# Reshaping a nanobody interface, round by round

The target is a threonine/serine exporter family protein from Enterocloster aldenensis.

Target sequence: MEVSRYLDLFVDIGQAMLEAGAGIHRVEDTIYRLCGAYGLGRADIFAIRSLILVTIREDTGKSYTDSRRIYGIGTNMARLEELNALSRYICRERPEAAEIDSEKGRMRGEEDEGKI

Starting nanobody, numbered sequentially like the target: QVQLVESGGGPVEAGGSLRLSCAASGRTKSIILMAWFRQAPGKEREFLSVLNWNLGTTSIADSVKGRFTMSRDPAKITVYLQMNGLKPEDTAVYYCAAITTDSGGWRSDPSAYGDWGQGTQVTVSS

All structures and binding effects described here come from a prediction model, not from laboratory measurement.

## Round 1

The nanobody takes Asn54Glu in CDR2, plus Asp102Thr and Arg107Asn in CDR3. Asn54 hydrogen-bonds to target Arg94, Asp102 rests on target Gly36, and the Arg107 backbone bonds to target Asp59. The set is predicted to be very harmful, so the starting design remains the reference. No reliable binding mode emerges, leaving the cause open.

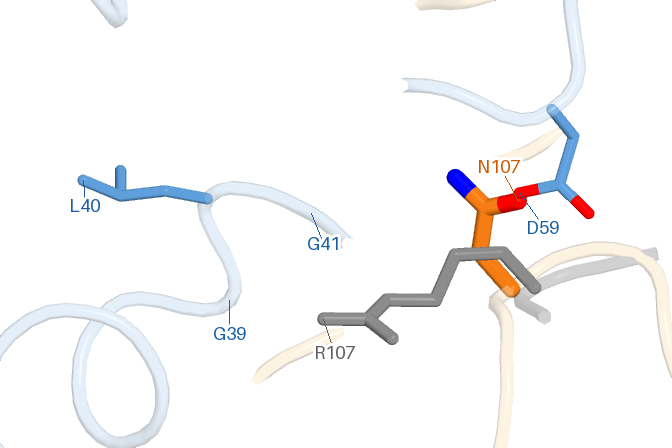
Arg107Asn overlaid on the reference pose near target Gly41 and Asp59, with the old side chain gray, the new one orange and target residues blue. Only one of the repeated predictions is pictured each time, with dashes for its possible hydrogen bonds; the text counts only contacts that most of the models share.

## Round 2

Lys29Arg and Ile32Val in CDR1 accompany Asn52Asp in CDR2. The Lys29 backbone bonds to target Arg94, Ile32 touches target Ala37, and Asn52 bonds to the backbone of target Tyr38 and Gly39. This combination is also predicted to be very harmful, with no dependable pose. One possible reason is that aspartate cannot donate hydrogen bonds as asparagine does.

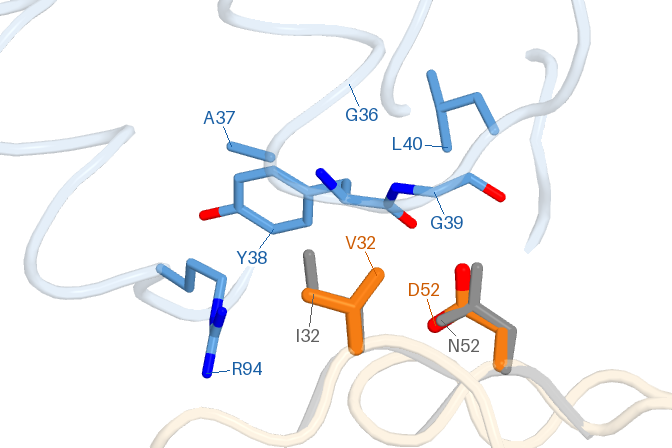
Ile32Val and Asn52Asp overlaid on the reference pose beside target Ala37, Tyr38 and Gly39.

## Round 3

Next come Ile31Leu, Leu33Ile and Asp102Gly. The Ile31 backbone bonds to target Arg94, Leu33 grazes target Gly39, and Asp102 meets target Gly36. The changes are predicted to be harmless but bring no gain, and are dropped. Leu31 keeps the backbone bond, Ile33 settles against Gly39, and nanobody Arg107 gains a salt bridge to target Asp59. Gly102 makes little contact, suggesting the aspartate is dispensable.

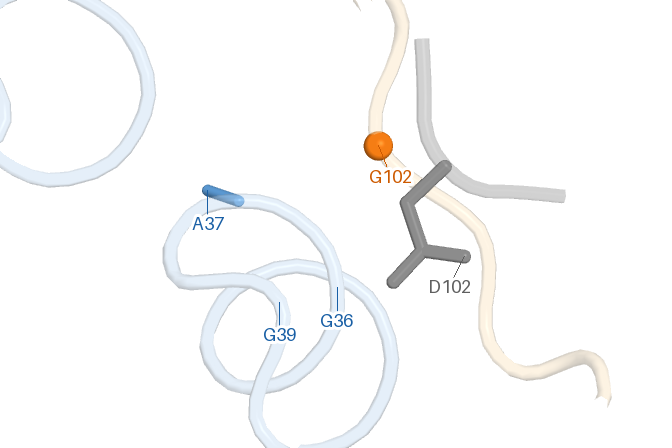
Asp102Gly beside target Gly36, Ala37 and Gly39.

## Round 4

Gly104Thr, Arg107Asp and Ser108Asn all alter CDR3. Gly104 brushes target Tyr32 and Arg42, while Arg107 and Ser108 hydrogen-bond to target Asp59. Together they are predicted to be severely harmful. The pose becomes uncertain, perhaps because Asp107 brings negative charge toward Asp59.

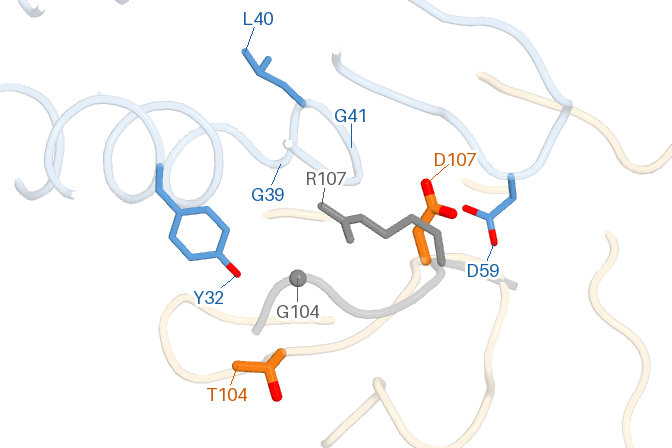
Arg107Asp and Gly104Thr overlaid on the reference pose near target Tyr32 and Asp59.

## Round 5

This round combines Lys29Ile, Ser30Gly and Arg107Pro. Lys29 and Arg107 make backbone bonds to target Arg94 and Asp59 respectively, and Ser30 skims Arg94. The result is predicted to be very harmful, without a trustworthy complex. Proline lacks a backbone NH, so it may forfeit the bond to Asp59.

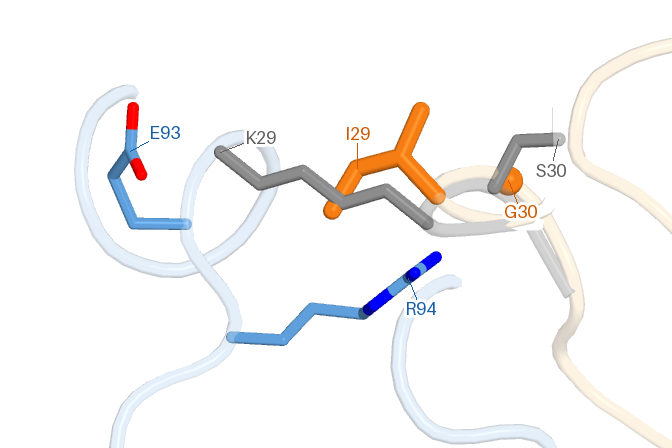
Lys29Ile and Ser30Gly overlaid on the reference pose near target Glu93 and Arg94.

## Round 6

CDR2 receives Asn54Lys, Leu55Tyr and Ser59Asp. Asn54 bonds to target Arg94, Leu55 nestles among target Glu2, Val3, Tyr6, Tyr38 and Leu40, and Ser59 grazes target Thr60. The trio is predicted to be strongly harmful, and its placement is unresolved. Lysine might repel Arg94, and tyrosine might overfill the leucine's niche.

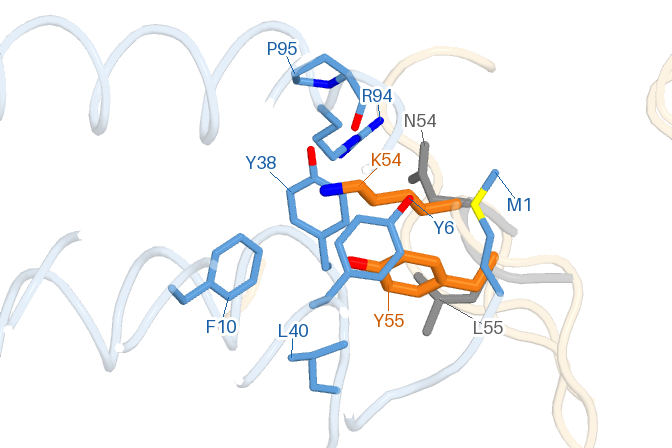
Leu55Tyr and Asn54Lys overlaid on the reference pose among target Tyr6, Tyr38, Leu40 and Arg94.

## Round 7

Asn52Gly, Ser59Asp and Asp102His replace the nanobody's contacts with the target Tyr38–Gly39 backbone, Thr60 and Gly36, respectively. Again the set is predicted to be very harmful, and no credible pose results. Losing Asn52's hydrogen-bonding side chain is a plausible cause, though it is not isolated.

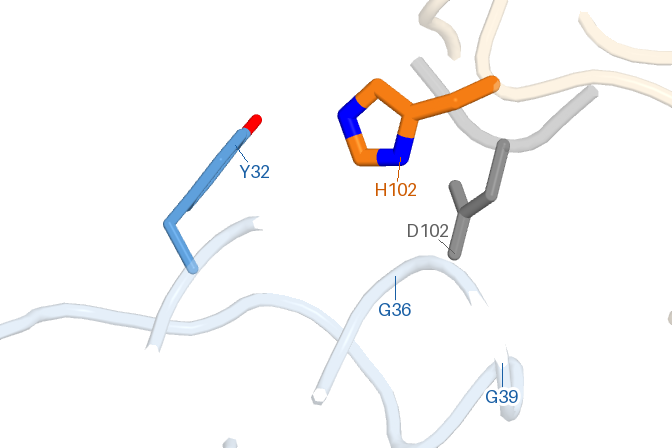
Asp102His overlaid on the reference pose near target Tyr32, Gly36 and Gly39.

## Round 8

The substitutions are Lys29Gln, Gly104Asn and Trp106Arg. The Lys29 backbone bonds to target Arg94, Gly104 brushes target Tyr32 and Arg42, and Trp106 lies against target Arg42, Arg57 and Asp59. The package is predicted to be helpful and becomes the reference.

Gln29 keeps its bond, Asn104 leans on Tyr32 and bonds to its backbone, and nanobody Ser103 gains a backbone bond with target Gly36. These added contacts may outweigh the repulsion from placing Arg106 against Arg42.

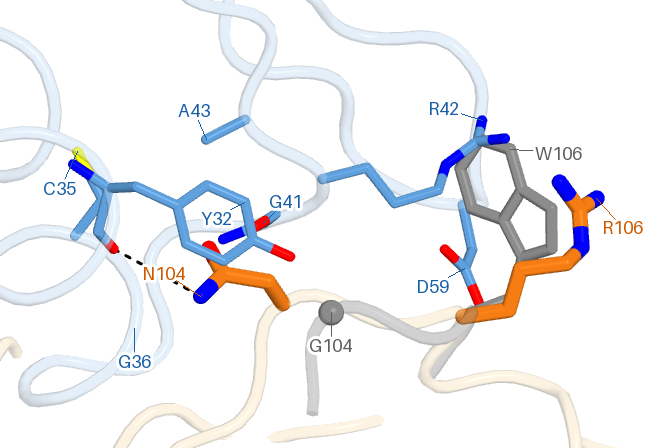
Trp106Arg and Gly104Asn near target Tyr32, Arg42 and Asp59.

## Round 9

Ser30Glu, Ile32Phe and Asp102Asn follow. Ser30 skims target Arg94, Ile32 lightly touches Arg94 and the target's Gly36–Gly39 stretch, and Asp102 rests on Gly36 and Ala37. They are predicted to be very harmful. The pose is unreliable, possibly because phenylalanine is too bulky at position 32.

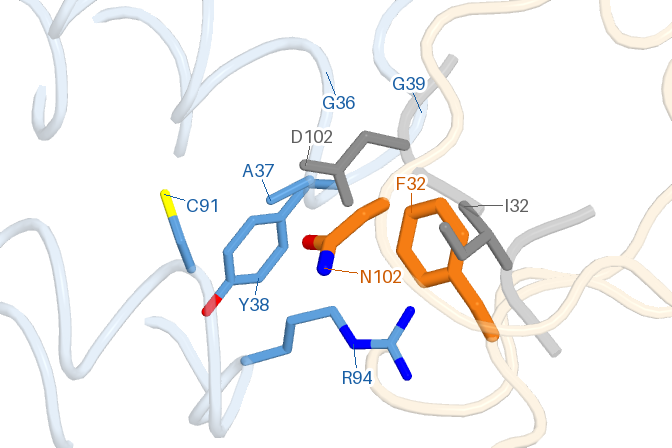
Ile32Phe and Asp102Asn near target Gly36, Ala37 and Arg94.

## Round 10

Asn54Val alone replaces a residue that hydrogen-bonds to target Arg94. It is predicted to be helpful and is carried forward. Val54 sits against target Tyr38 and Arg94, although nanobody Leu55 loses target Glu2 and Val3. Nonpolar contact with the tyrosine ring and arginine's carbon chain apparently suits this spot better than the hydrogen bond.

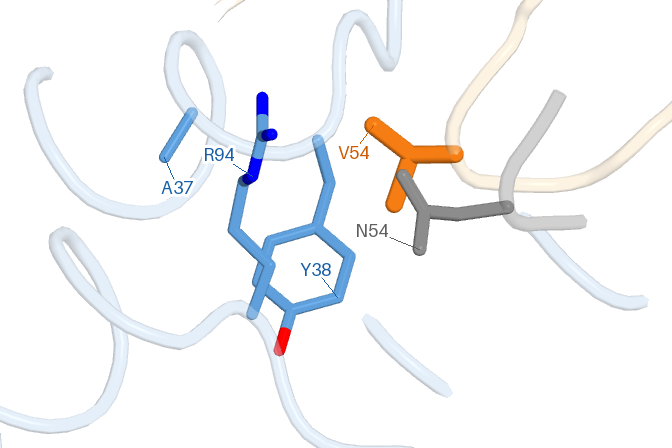
Asn54Val beside target Ala37, Tyr38 and Arg94.

## Round 11

Now come Ile31Val, Asn104Ser and Arg107Met. Ile31 and Arg107 make backbone bonds to target Arg94 and Asp59, while Asn104 touches target Tyr32 and Arg42 and bonds to the target Ala43 backbone. The group is predicted to be very harmful. Met107 keeps its bond, but Val31 scarcely reaches Arg94 and Ser104 retains only Tyr32 packing, so the shortened side chains are the likelier cause.

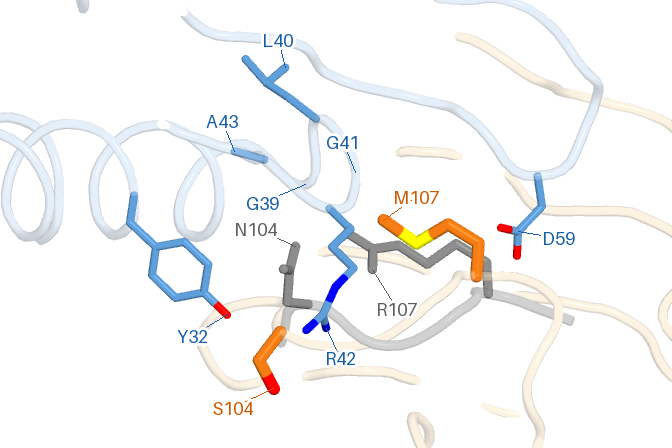
Arg107Met and Asn104Ser near target Tyr32, Arg42, Ala43 and Asp59.

## Round 12

CDR3 takes Asp102Phe, Ser103Asn and Ala112Glu. Asp102 touches target Gly36, Ser103 now just grazes target Tyr32, and Ala112 has no lasting contact. Predicted to be helpful, this set becomes the reference. Phe102 spreads across target Gly36, Gly39 and Leu40, while the other new residues add no contacts. The ring probably helps by covering surface that the glycines leave exposed.

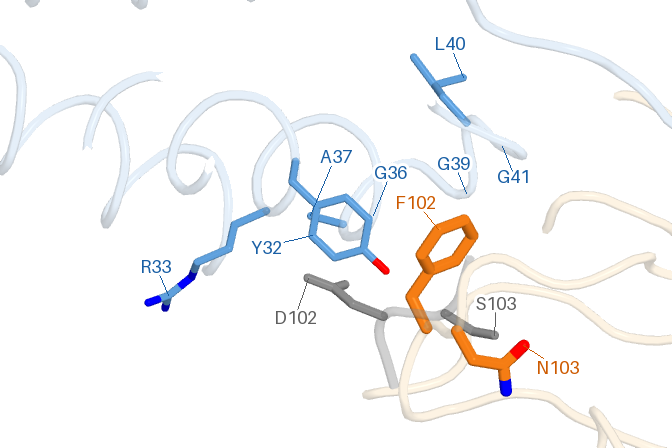
Asp102Phe and Ser103Asn near target Tyr32, Gly36, Gly39 and Leu40.

## Round 13

Trp53Leu and Leu55Ile join the reversion Asn103Ser. Trp53 has no stable target contact, Leu55 now rests on target Tyr6, and Asn103 grazes target Tyr32. The substitutions are predicted to be helpful and are all kept.

Ile55 reaches target Glu2, Tyr6, Tyr38 and Leu40, and Ser103 regains its backbone bond with target Gly36; either could explain the gain. Leu53 stays off the interface. Backbone bonding to target Arg94 shifts from nanobody Gln29 and Ile31 to Thr101.

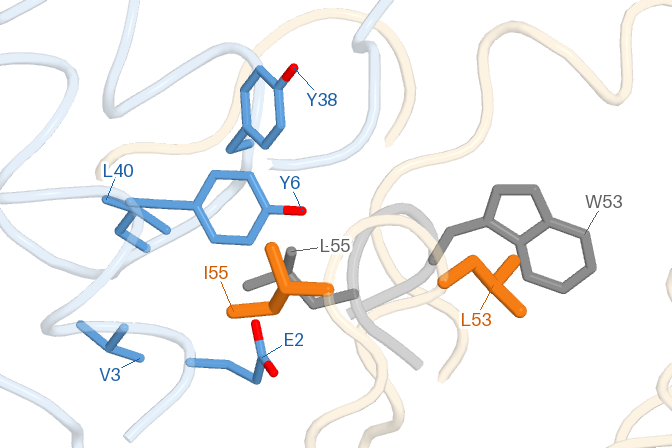
Leu55Ile and Trp53Leu with target Glu2, Tyr6, Tyr38 and Leu40.

## Round 14

This round tries Ser59Tyr, Thr101Asn and Asn104Thr. Ser59 grazes target Thr60, the Thr101 backbone bonds to target Arg94, and Asn104 bonds to and leans on target Tyr32. The effect is predicted to be neutral, so the reference stands. Asn101 and Thr104 preserve those interactions, which probably explains the tolerance. Tyr59 adds contact with target Asp59 and Thr60 without evident benefit.

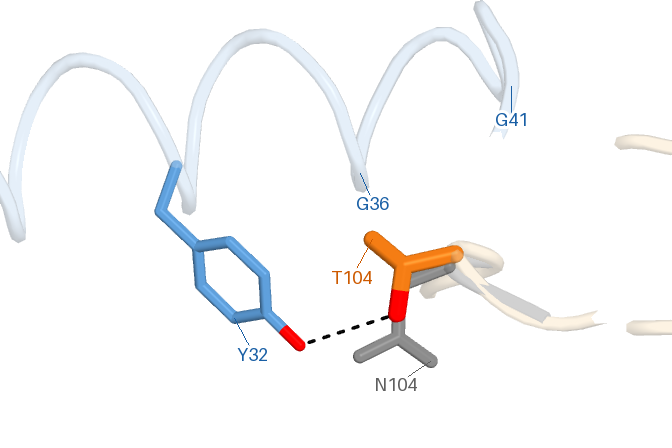
Asn104Thr beside target Tyr32, Gly36 and Gly41.

## Round 15

Arg107Met returns alone. Arg107 now bonds to the target Gly39 backbone and, through its own backbone, to target Asp59. The swap is predicted to be harmless, though no improvement, and is not kept. Met107 loses the Gly39 bond but keeps the Asp59 bond and packs there, suggesting that positive charge is optional.

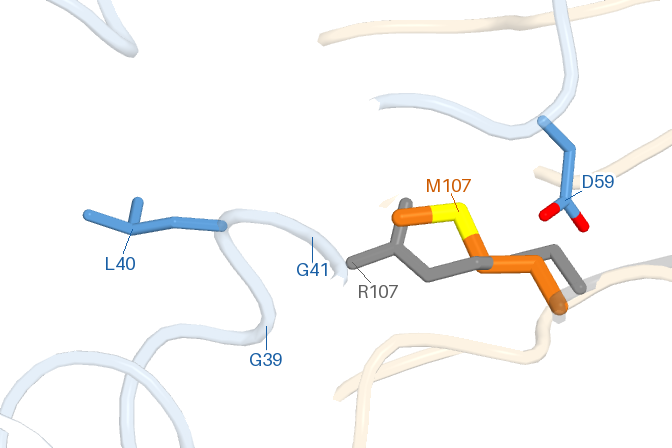
Arg107Met near target Gly39, Gly41 and Asp59.

## Round 16

Ile55Leu, Ser59Tyr and Arg107Phe come together. Ile55 fills the target's niche around Tyr6, Ser59 grazes target Thr60, and Arg107 bonds to target Gly39 and Asp59. This set is also predicted to be neutral and is left behind. Leu55 loses target Glu2 and Tyr38, but Phe107 keeps the Asp59 bond and both new rings touch Thr60, so gains may offset losses.

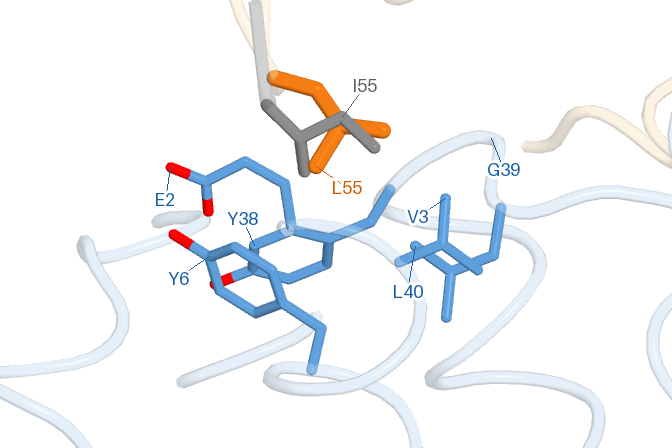
Ile55Leu among target Glu2, Tyr6, Tyr38 and Leu40.

## Round 17

Ile55Val, Ser103Lys and Asn104Gly alter the nanobody's contacts with the target's Tyr6 niche, Gly36 backbone and Tyr32, respectively. The combination is predicted to be very harmful. Val55 loses target Glu2 and Leu40, Lys103 trades the Gly36 bond for a backbone bond to Tyr32, and Gly104 lets go of Tyr32. Nanobody Phe102 also leaves target Tyr32 and Arg33, suggesting a broader loosening of CDR3.

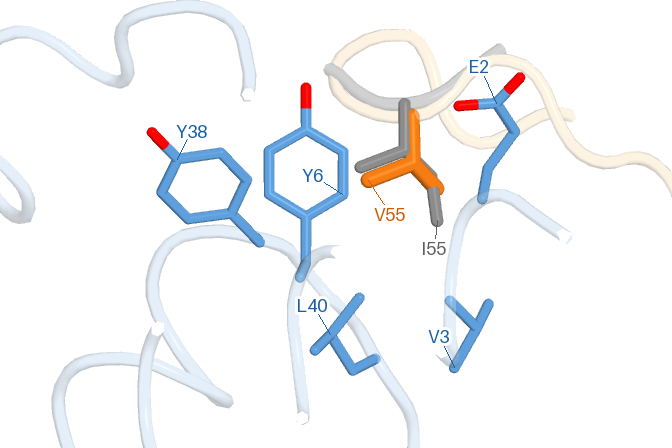
Ile55Val among target Glu2, Tyr6, Tyr38 and Leu40.

## What this target wants

The best design comes from round 13 and is predicted to bind far better than the start. It carries Lys29Gln, Trp53Leu, Asn54Val, Leu55Ile, Asp102Phe, Gly104Asn, Trp106Arg and Ala112Glu.

Final sequence: QVQLVESGGGPVEAGGSLRLSCAASGRTQSIILMAWFRQAPGKEREFLSVLNLVIGTTSIADSVKGRFTMSRDPAKITVYLQMNGLKPEDTAVYYCAAITTFSNGRRSDPSEYGDWGQGTQVTVSS

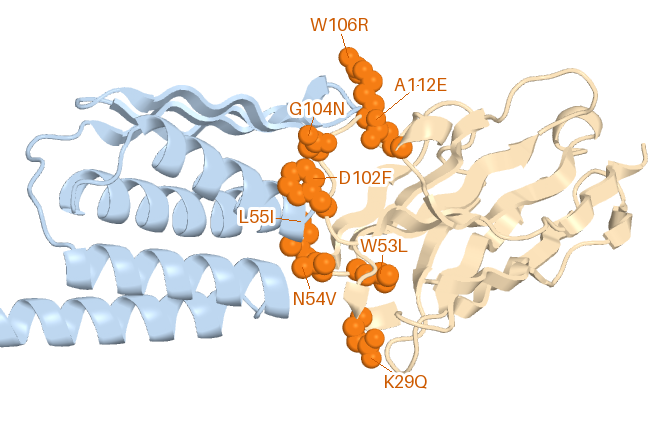
The final complex, with the target pale blue, the nanobody pale orange and side chains that differ from the start as orange spheres.

The predictions favor compact nonpolar side chains on the nanobody's CDR1 and CDR2: Ile32 against target Ala37, Val54 against target Tyr38 and Arg94, and isoleucine or leucine at 55 against target Tyr6 and Leu40. Only the valine's benefit is shown in isolation. Beside them, Asn52 supplies an amide for the target Tyr38–Gly39 backbone.

In CDR3, they favor an aromatic ring at 102 over target Tyr32, Arg33 and Gly36, and asparagine or threonine at 104 to bond with Tyr32. Backbone bonds link nanobody Thr101 to target Arg94, Ser103 to target Gly36, and positions 107 and 108 to target Asp59, which Ser108's hydroxyl also engages. Position 107 tolerates arginine, methionine or phenylalanine.

The predictions argue against replacing Asn52, putting charge at 54, adding aromatic bulk at 32 or 55, shrinking 104 to serine or glycine, and using aspartate, asparagine or proline at 107. Each appears only alongside other substitutions, so these cautions remain inferences.